Engineer: Which surface of the target does this binder cover? The target is the flagellar biosynthesis protein FliW from Arcobacteraceae: MYKVVLPILGFENVETLEIEKLDDLMSFLILGEKTKMSVVNIDGLSKVSFDFQIDEDVLEKLKIKSRDDFNIYFSVVSQNPVEYSIINLVSPIFINEKEKLIGQYVTSEKVEPYLASINKCSTIQ

The starting design is an 87-residue minibinder: MSAAERVKAKIKRELAEEVDELLEEFEKGGGPPAIVNKFVFALDEVLDKYSDQLSPEEIRAITTEIFDVRQPRLIDAIKRREERKRQ

Analyst: It covers a group of strands and their neighboring loops, a mix of hydrophobic and polar groups, using its second and third helices. All the structures and binding effects here are computed predictions, and none is a measurement.

Engineer: Each step builds on the best design so far. Give me a call on binder glutamate 82 to lysine, a third-helix residue with no lasting target contact: keep, cut, or indifferent?

Analyst: Cut; predicted binding worsens sharply. The lysine only grazes target Tyr114. The charge reversal may matter, but the contacts don't explain so large a loss.

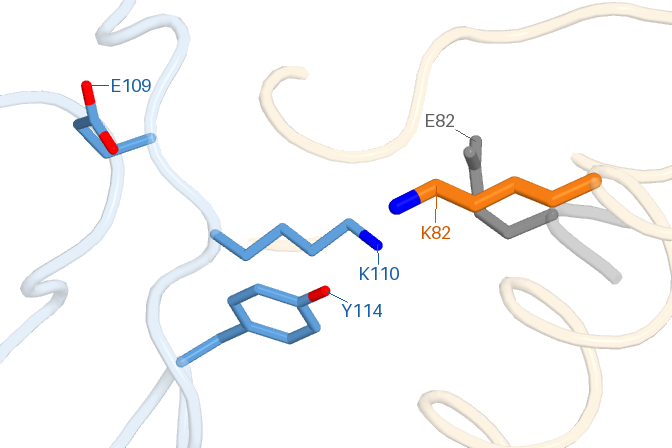
Glutamate 82 to lysine, with the old side chain gray, the new one orange, and target Glu109, Lys110 and Tyr114 blue. Only one of the repeated predictions is pictured each time, with dashes for its possible hydrogen bonds; the text follows the consensus of the predictions, so the two can differ.

Engineer: I'm thinking about proline 33 to valine, alanine 34 to phenylalanine and aspartate 44 to tryptophan, all in the second helix. The proline rests on target Val106, and the alanine brushes Leu9 and Gly10. The aspartate lies against target Val77 and hydrogen-bonds to Ser38 and the Ser78 backbone. Worth it?

Analyst: Probably not; binding is predicted to fall steeply, with no reliable placement on the target. Lost hydrogen bonds and added bulk are plausible causes, but the three effects can't be separated.

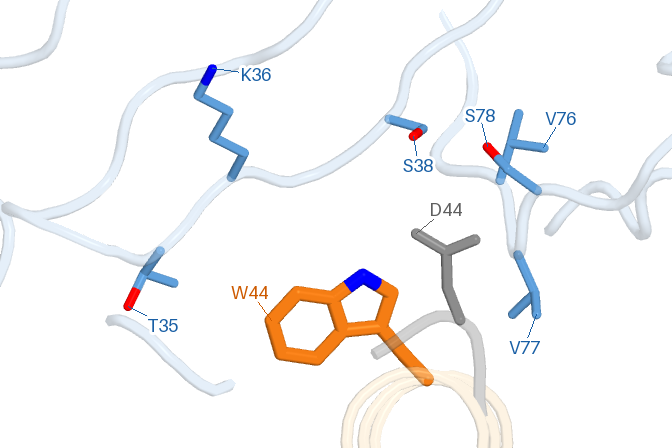
Aspartate 44 to tryptophan, near target Ser38, Val77 and Ser78.

Engineer: Following alanine 34 to glycine alone, at that light contact with target Leu9 and Gly10, how does the binder compare with the best design so far?

Analyst: It is predicted to bind far worse, and its position becomes uncertain. With so little contact to lose, the cause may be glycine's flexibility loosening the start of the helix.

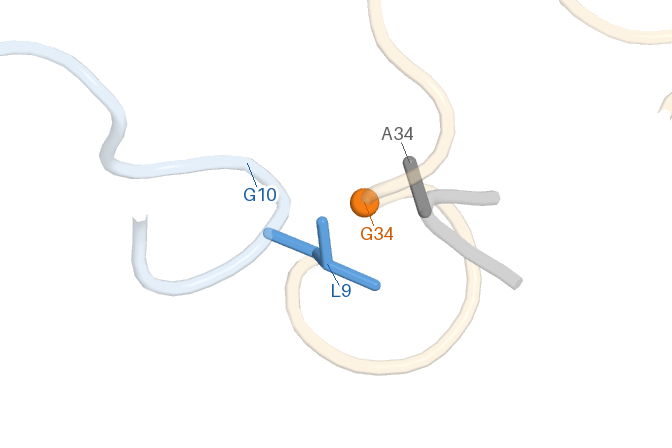
Alanine 34 to glycine, beside target Leu9 and Gly10.

Engineer: Take asparagine 37 to histidine, aspartate 44 to phenylalanine and glutamine 71 to valine. The asparagine sits against target Leu9, hydrogen-bonding to its backbone and to Ser75, Asn88 and Gln104. The aspartate holds target Ser38 and Ser78, and the glutamine skims Leu115. Tighter or looser?

Analyst: Much looser in the prediction, with no dependable bound arrangement. Disturbing two polar sites together probably costs a lot, though no replacement is isolated.

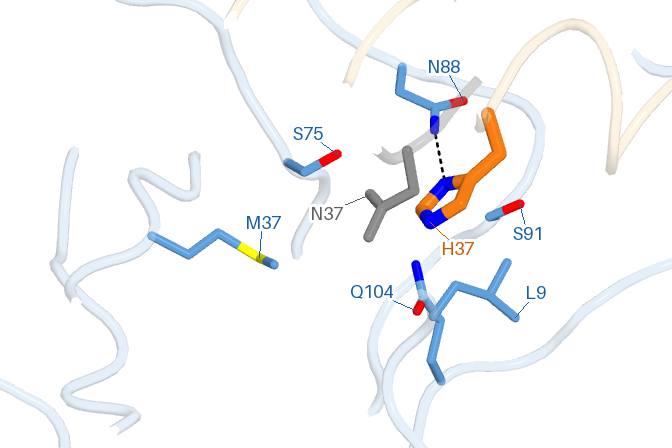
Asparagine 37 to histidine, among target Leu9, Ser75, Asn88 and Gln104.

Engineer: How do proline 33 to tyrosine, valine 36 to threonine and aspartate 44 to leucine look for binding? On the target, the proline meets Val106, the valine meets Tyr114 and Leu115, and the aspartate has its serine bonds.

Analyst: Poor; computed binding deteriorates greatly, and the complex is too uncertain to read contacts from. Leucine's side chain can't hydrogen-bond, threonine brings a hydroxyl to a hydrophobic contact, and tyrosine needs room. Any could contribute.

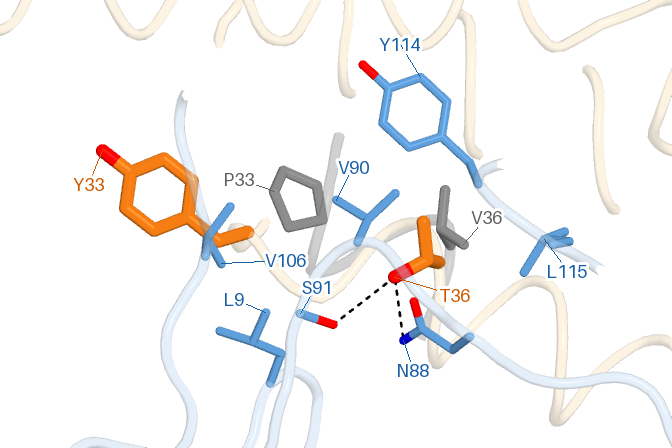
Proline 33 to tyrosine and valine 36 to threonine, near target Val106, Tyr114 and Leu115.

Engineer: Binder Leu43 leans on target Val77. Is leucine 43 to phenylalanine going to bind worse?

Analyst: Yes, far worse by prediction, and no trustworthy docking emerges. Both residues are hydrophobic, so I infer that the ring is too large or the wrong shape for this space.

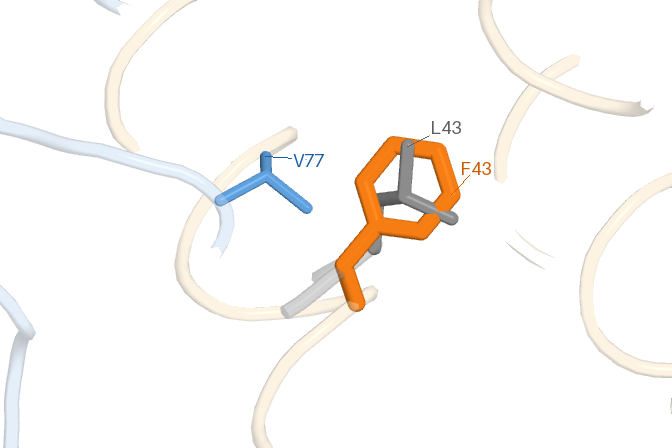
Leucine 43 to phenylalanine, beside target Val77.

Engineer: Give me a call on proline 32 to alanine, asparagine 37 to valine and leucine 43 to phenylalanine. The proline just reaches target Tyr114, the asparagine has its hydrogen-bond network, and the leucine meets target Val77.

Analyst: Cut; modelled binding worsens severely, without a credible bound position. The phenylalanine alone produces that result, so this step says little about the other replacements.

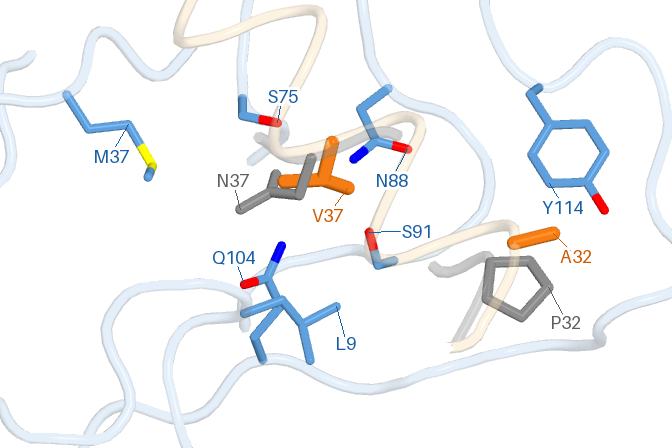
Asparagine 37 to valine and proline 32 to alanine, overlaid on the earlier design's pose near target Leu9, Asn88 and Tyr114.

Engineer: What about glutamine 71 to methionine, where the third helix skims target Leu115? Worth it?

Analyst: Not for binding; essentially no change is expected. Methionine makes fuller contact with target Leu115, but ordering such a flexible chain may offset the benefit. The glutamine stays.

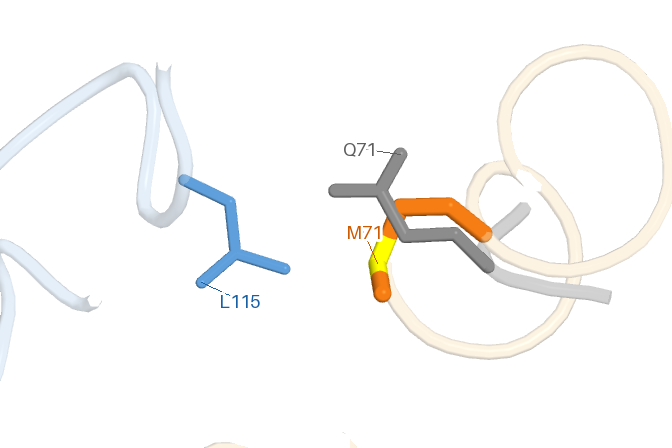
Glutamine 71 to methionine, beside target Leu115.

Engineer: Following glutamine 71 to phenylalanine, at the same faint contact with target Leu115, how does the binder compare?

Analyst: It is predicted to bind better, and becomes the best design so far. The ring settles against target Leu115. Since methionine reaches that residue without a gain, a broad, rigid surface seems to be what helps.

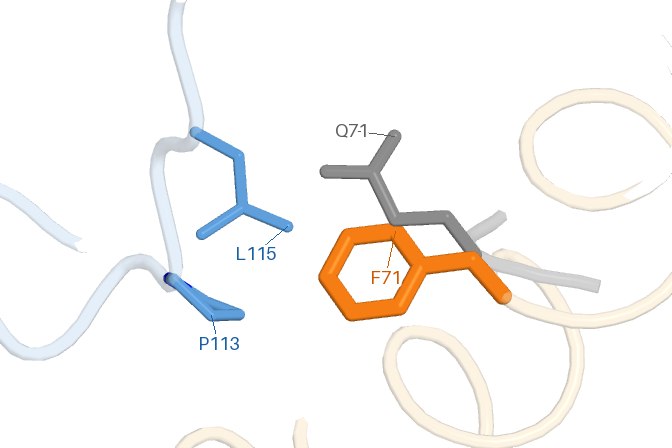
Glutamine 71 to phenylalanine, near target Pro113 and Leu115.

Engineer: On that design, take valine 36 to leucine, phenylalanine 41 to tyrosine and phenylalanine 71 to valine. The valine now meets target Pro113, binder Phe41 covers target Phe11, Thr35 and Met37, and binder Phe71 covers target Leu115. Tighter or looser?

Analyst: Looser, as modelled. The leucine shifts to target Tyr114 and the tyrosine adds target Lys36, but the new valine has no steady contact. Losing the ring at 71 is a likely contributor, though it isn't isolated here.

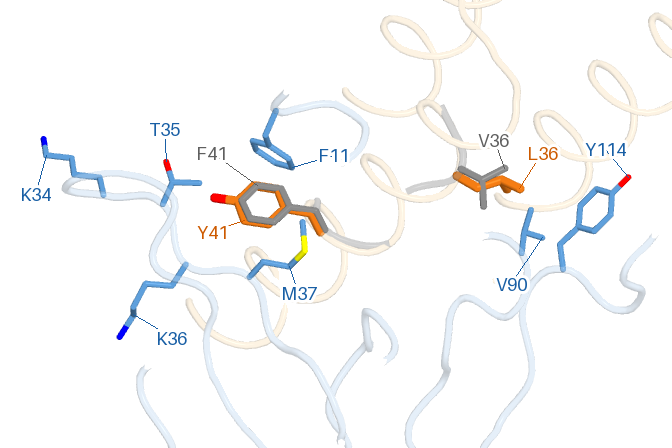
Phenylalanine 41 to tyrosine and valine 36 to leucine, near target Phe11, Lys36, Met37 and Tyr114.

Engineer: How do aspartate 44 to glycine, proline 56 to asparagine and isoleucine 75 to methionine look? On the target, the aspartate engages Ser38, Val77 and Ser78, the proline meets Asn80, and the isoleucine meets Pro113.

Analyst: Poor; predicted binding deteriorates badly. The asparagine keeps target Asn80, the methionine meets target Tyr114, and binder Arg60 picks up target Pro81. Glycine retains only a trace of contact with target Val77. I suspect the missing hydrogen bonds and a less stable helix, without excluding the other replacements.

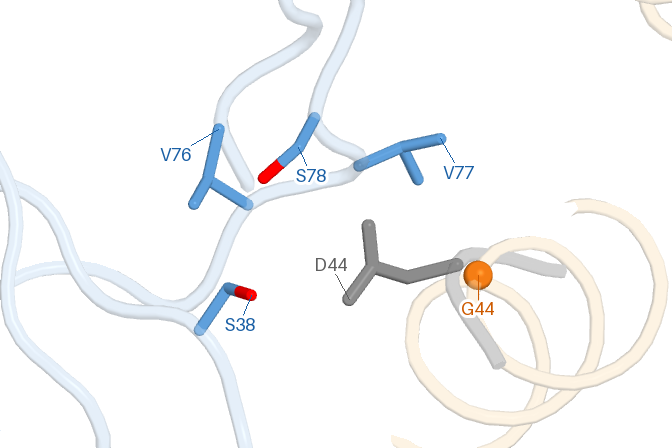
Aspartate 44 to glycine, near target Ser38, Val77 and Ser78.

Engineer: Is proline 56 to aspartate alone, against target Asn80, going to bind worse?

Analyst: No, about equally in the prediction, so the proline stays. Aspartate keeps the same contact, suggesting that this spot doesn't depend on proline's ring.

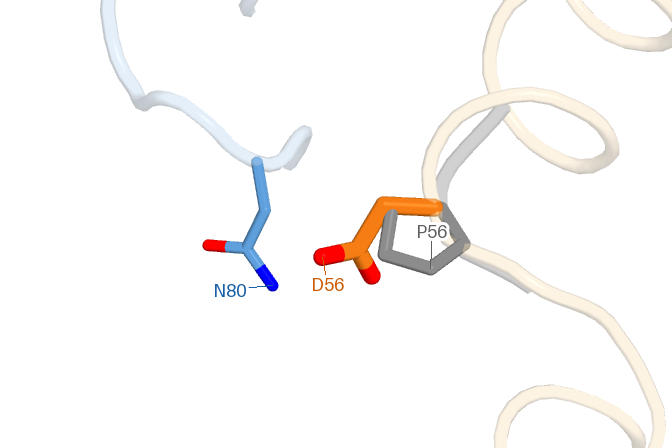
Proline 56 to aspartate, beside target Asn80.

Engineer: Give me a call on valine 36 to isoleucine, valine 40 to isoleucine and arginine 60 to valine. The first meets target Pro113, and the second sits on Ser75, Val76, Val77 and Leu115. The arginine lies along target Gln79 and Tyr84 and hydrogen-bonds to the Asn80 backbone.

Analyst: Cut; computed binding worsens. Binder Ile36 only grazes target Asn88 and Val111, while binder Ile40 keeps the same partners. The new valine retains target Gln79 and Tyr84 but loses the hydrogen bond. The larger isoleucines may fit less well, but the cause is unresolved.

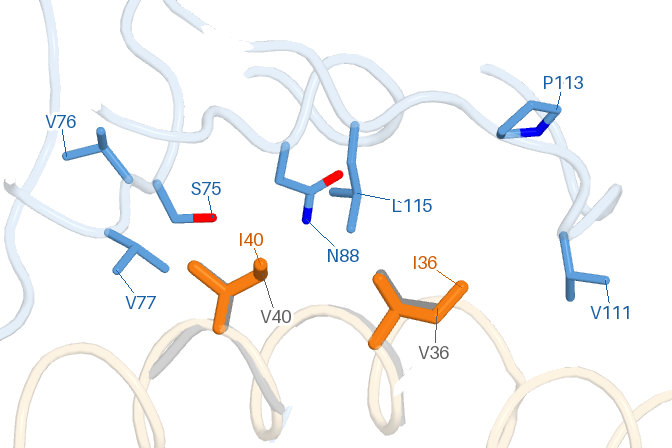
Valine 40 to isoleucine and valine 36 to isoleucine, near target Val77, Asn88, Pro113 and Leu115.

Engineer: I'm thinking about alanine 34 to lysine. In this design the alanine rests on target Leu9. Worth it?

Analyst: Not for binding; no real change is expected, and the alanine stays. Lysine touches target Leu9 and Gly10 and forms a salt bridge with Glu12. Such pairs often only repay the cost of shedding water and immobilizing a long side chain, which may apply here.

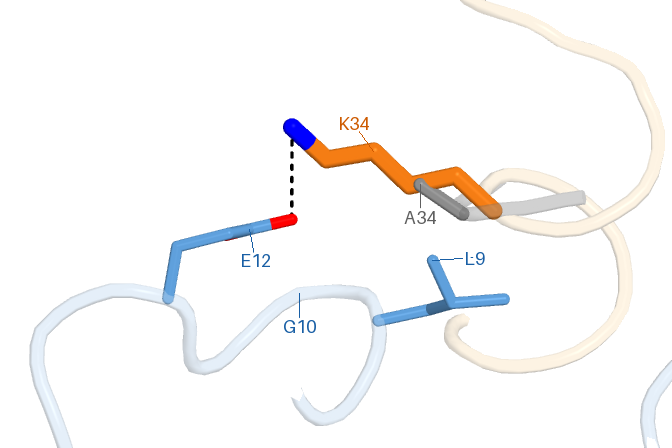
Alanine 34 to lysine, near target Leu9, Gly10 and Glu12.

Engineer: Following asparagine 37 to glutamine, proline 56 to aspartate and isoleucine 59 to glutamate, how does the binder compare? The asparagine has its polar network, the proline meets target Asn80, and the isoleucine brushes target Gln79.

Analyst: It is predicted to bind worse. Glutamine keeps the hydrogen bonds and adds target Met37, aspartate keeps Asn80, and glutamate skims target Ser78 and Gln79. Those contacts don't explain the drop. Strain in the longer amide or a charge replacing a hydrophobic residue might.

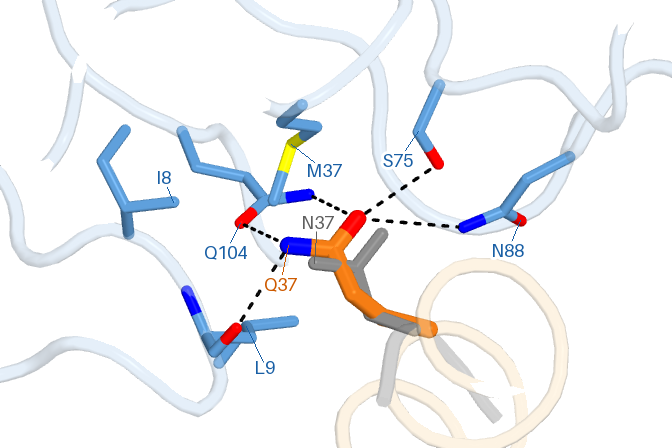
Asparagine 37 to glutamine, among target Leu9, Met37, Ser75, Asn88 and Gln104.

Engineer: Take proline 56 to aspartate, arginine 60 to valine and threonine 64 to histidine. The proline meets target Asn80, the arginine spans Gln79, Asn80 and Tyr84, and the threonine has no regular target partner. Tighter or looser?

Analyst: Tighter, as predicted, and all three replacements carry forward. The aspartate hydrogen-bonds to target Asn80, and the valine lies against Gln79 and Tyr84. The histidine hydrogen-bonds to the target's Tyr84 backbone and rests on Ile86, while binder Phe71 gains target Tyr114. Histidine's added reach is an appealing explanation, but no step isolates it, so the credit belongs to the set.

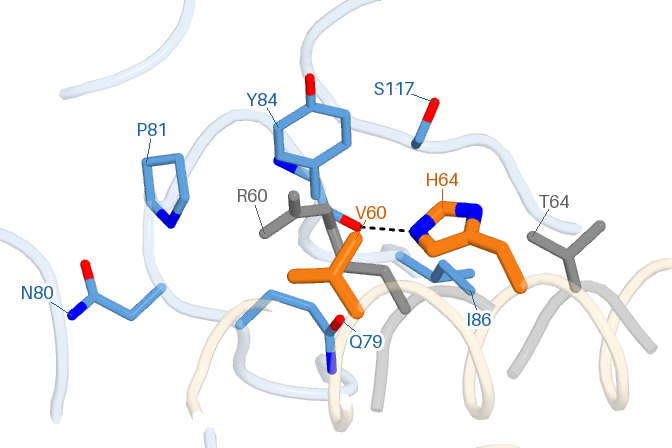
Arginine 60 to valine and threonine 64 to histidine, near target Gln79, Asn80, Tyr84 and Ile86.

Engineer: How do lysine 38 to glutamine, leucine 47 to glutamine and glutamate 82 to aspartate look? The lysine lies on target Gly10, the leucine grazes Val77 and Gln79, and the glutamate has no stable contact.

Analyst: Poor; modelled binding deteriorates sharply. Binder Gln38 loses its contact and Asp82 makes none. Yet binder Gln47 hydrogen-bonds to target Gln79 and the Ser78 backbone, binder His64 adds target Gln79 and Tyr84 contacts, and binder Val36 reaches target Val90. Extra contacts need not mean better binding. The replaced residues may support the binder's own fold, though that is conjecture.

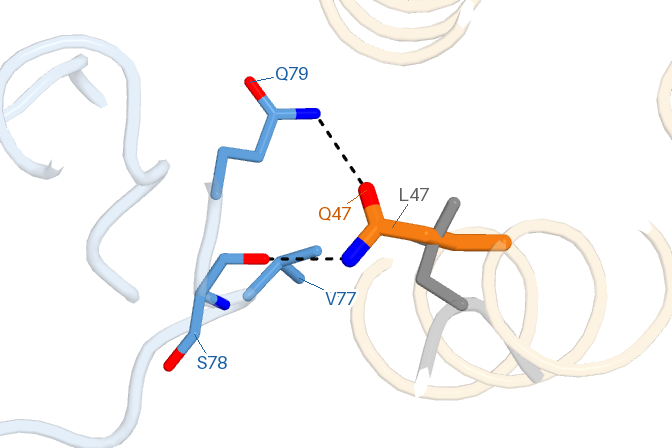
Leucine 47 to glutamine, near target Val77, Ser78 and Gln79.

Engineer: Binder Phe71 now covers target Tyr114 and Leu115. Is phenylalanine 71 to leucine going to bind worse?

Analyst: Yes, it is expected to bind far worse. Leucine keeps target Leu115 but loses Tyr114. Together with the methionine and valine variants, this suggests that the ring's size and shape matter beyond being hydrophobic.

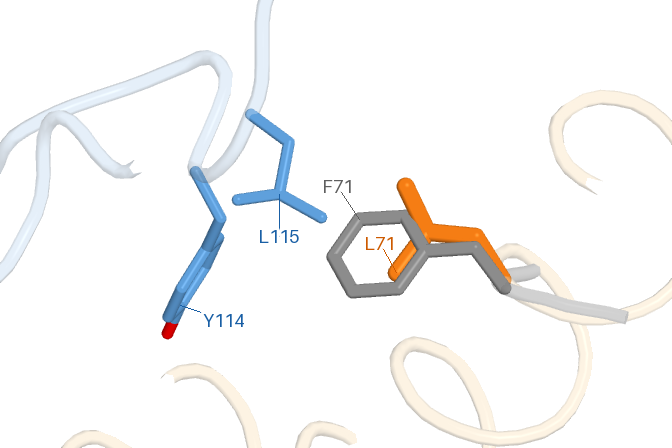
Phenylalanine 71 to leucine, beside target Tyr114 and Leu115.

Engineer: Which design is best overall?

Analyst: The one carrying proline 56 to aspartate, arginine 60 to valine, threonine 64 to histidine and glutamine 71 to phenylalanine. It is predicted to bind far better than the start, with a confidently modelled interface: MSAAERVKAKIKRELAEEVDELLEEFEKGGGPPAIVNKFVFALDEVLDKYSDQLSDEEIVAITHEIFDVRFPRLIDAIKRREERKRQ

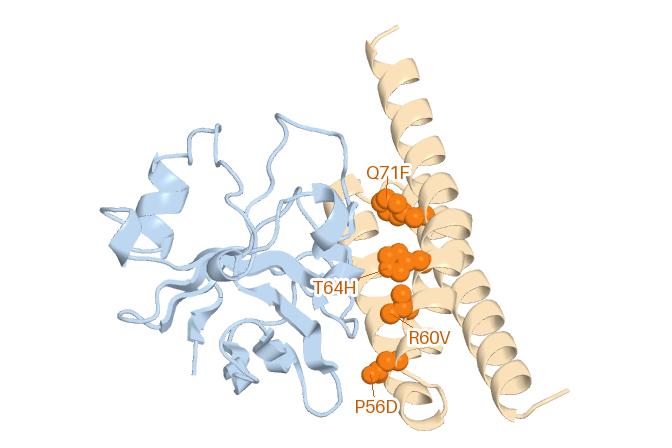
The whole final complex, with the target pale blue, the binder pale orange, and side chains that differ from the start as orange spheres.

Engineer: So what does this target want from a binder?

Analyst: The predictions favor preserving two short polar anchors in the second helix. Binder Asn37 hydrogen-bonds to target Leu9, Ser75, Asn88 and Gln104, and binder Asp44 to target Ser38 and Ser78. Every variant replacing either fares worse, although always alongside other replacements. Around them, binder Val36, Val40, Phe41 and Leu43 supply hydrophobic contact, and no variant enlarging them helps.

In the third helix, the predictions favor an aromatic ring at 71 over target Tyr114 and Leu115, a patch also served by binder Phe39, Phe67 and Ile75. They also favor binder Asp56, Val60 and His64 as a set, facing the target stretch from Gln79 to Ile86. They argue against glycine at binder position 34, phenylalanine at 43, leucine at 71 and lysine at 82, and against assuming that an added salt bridge or hydrogen bond is a gain.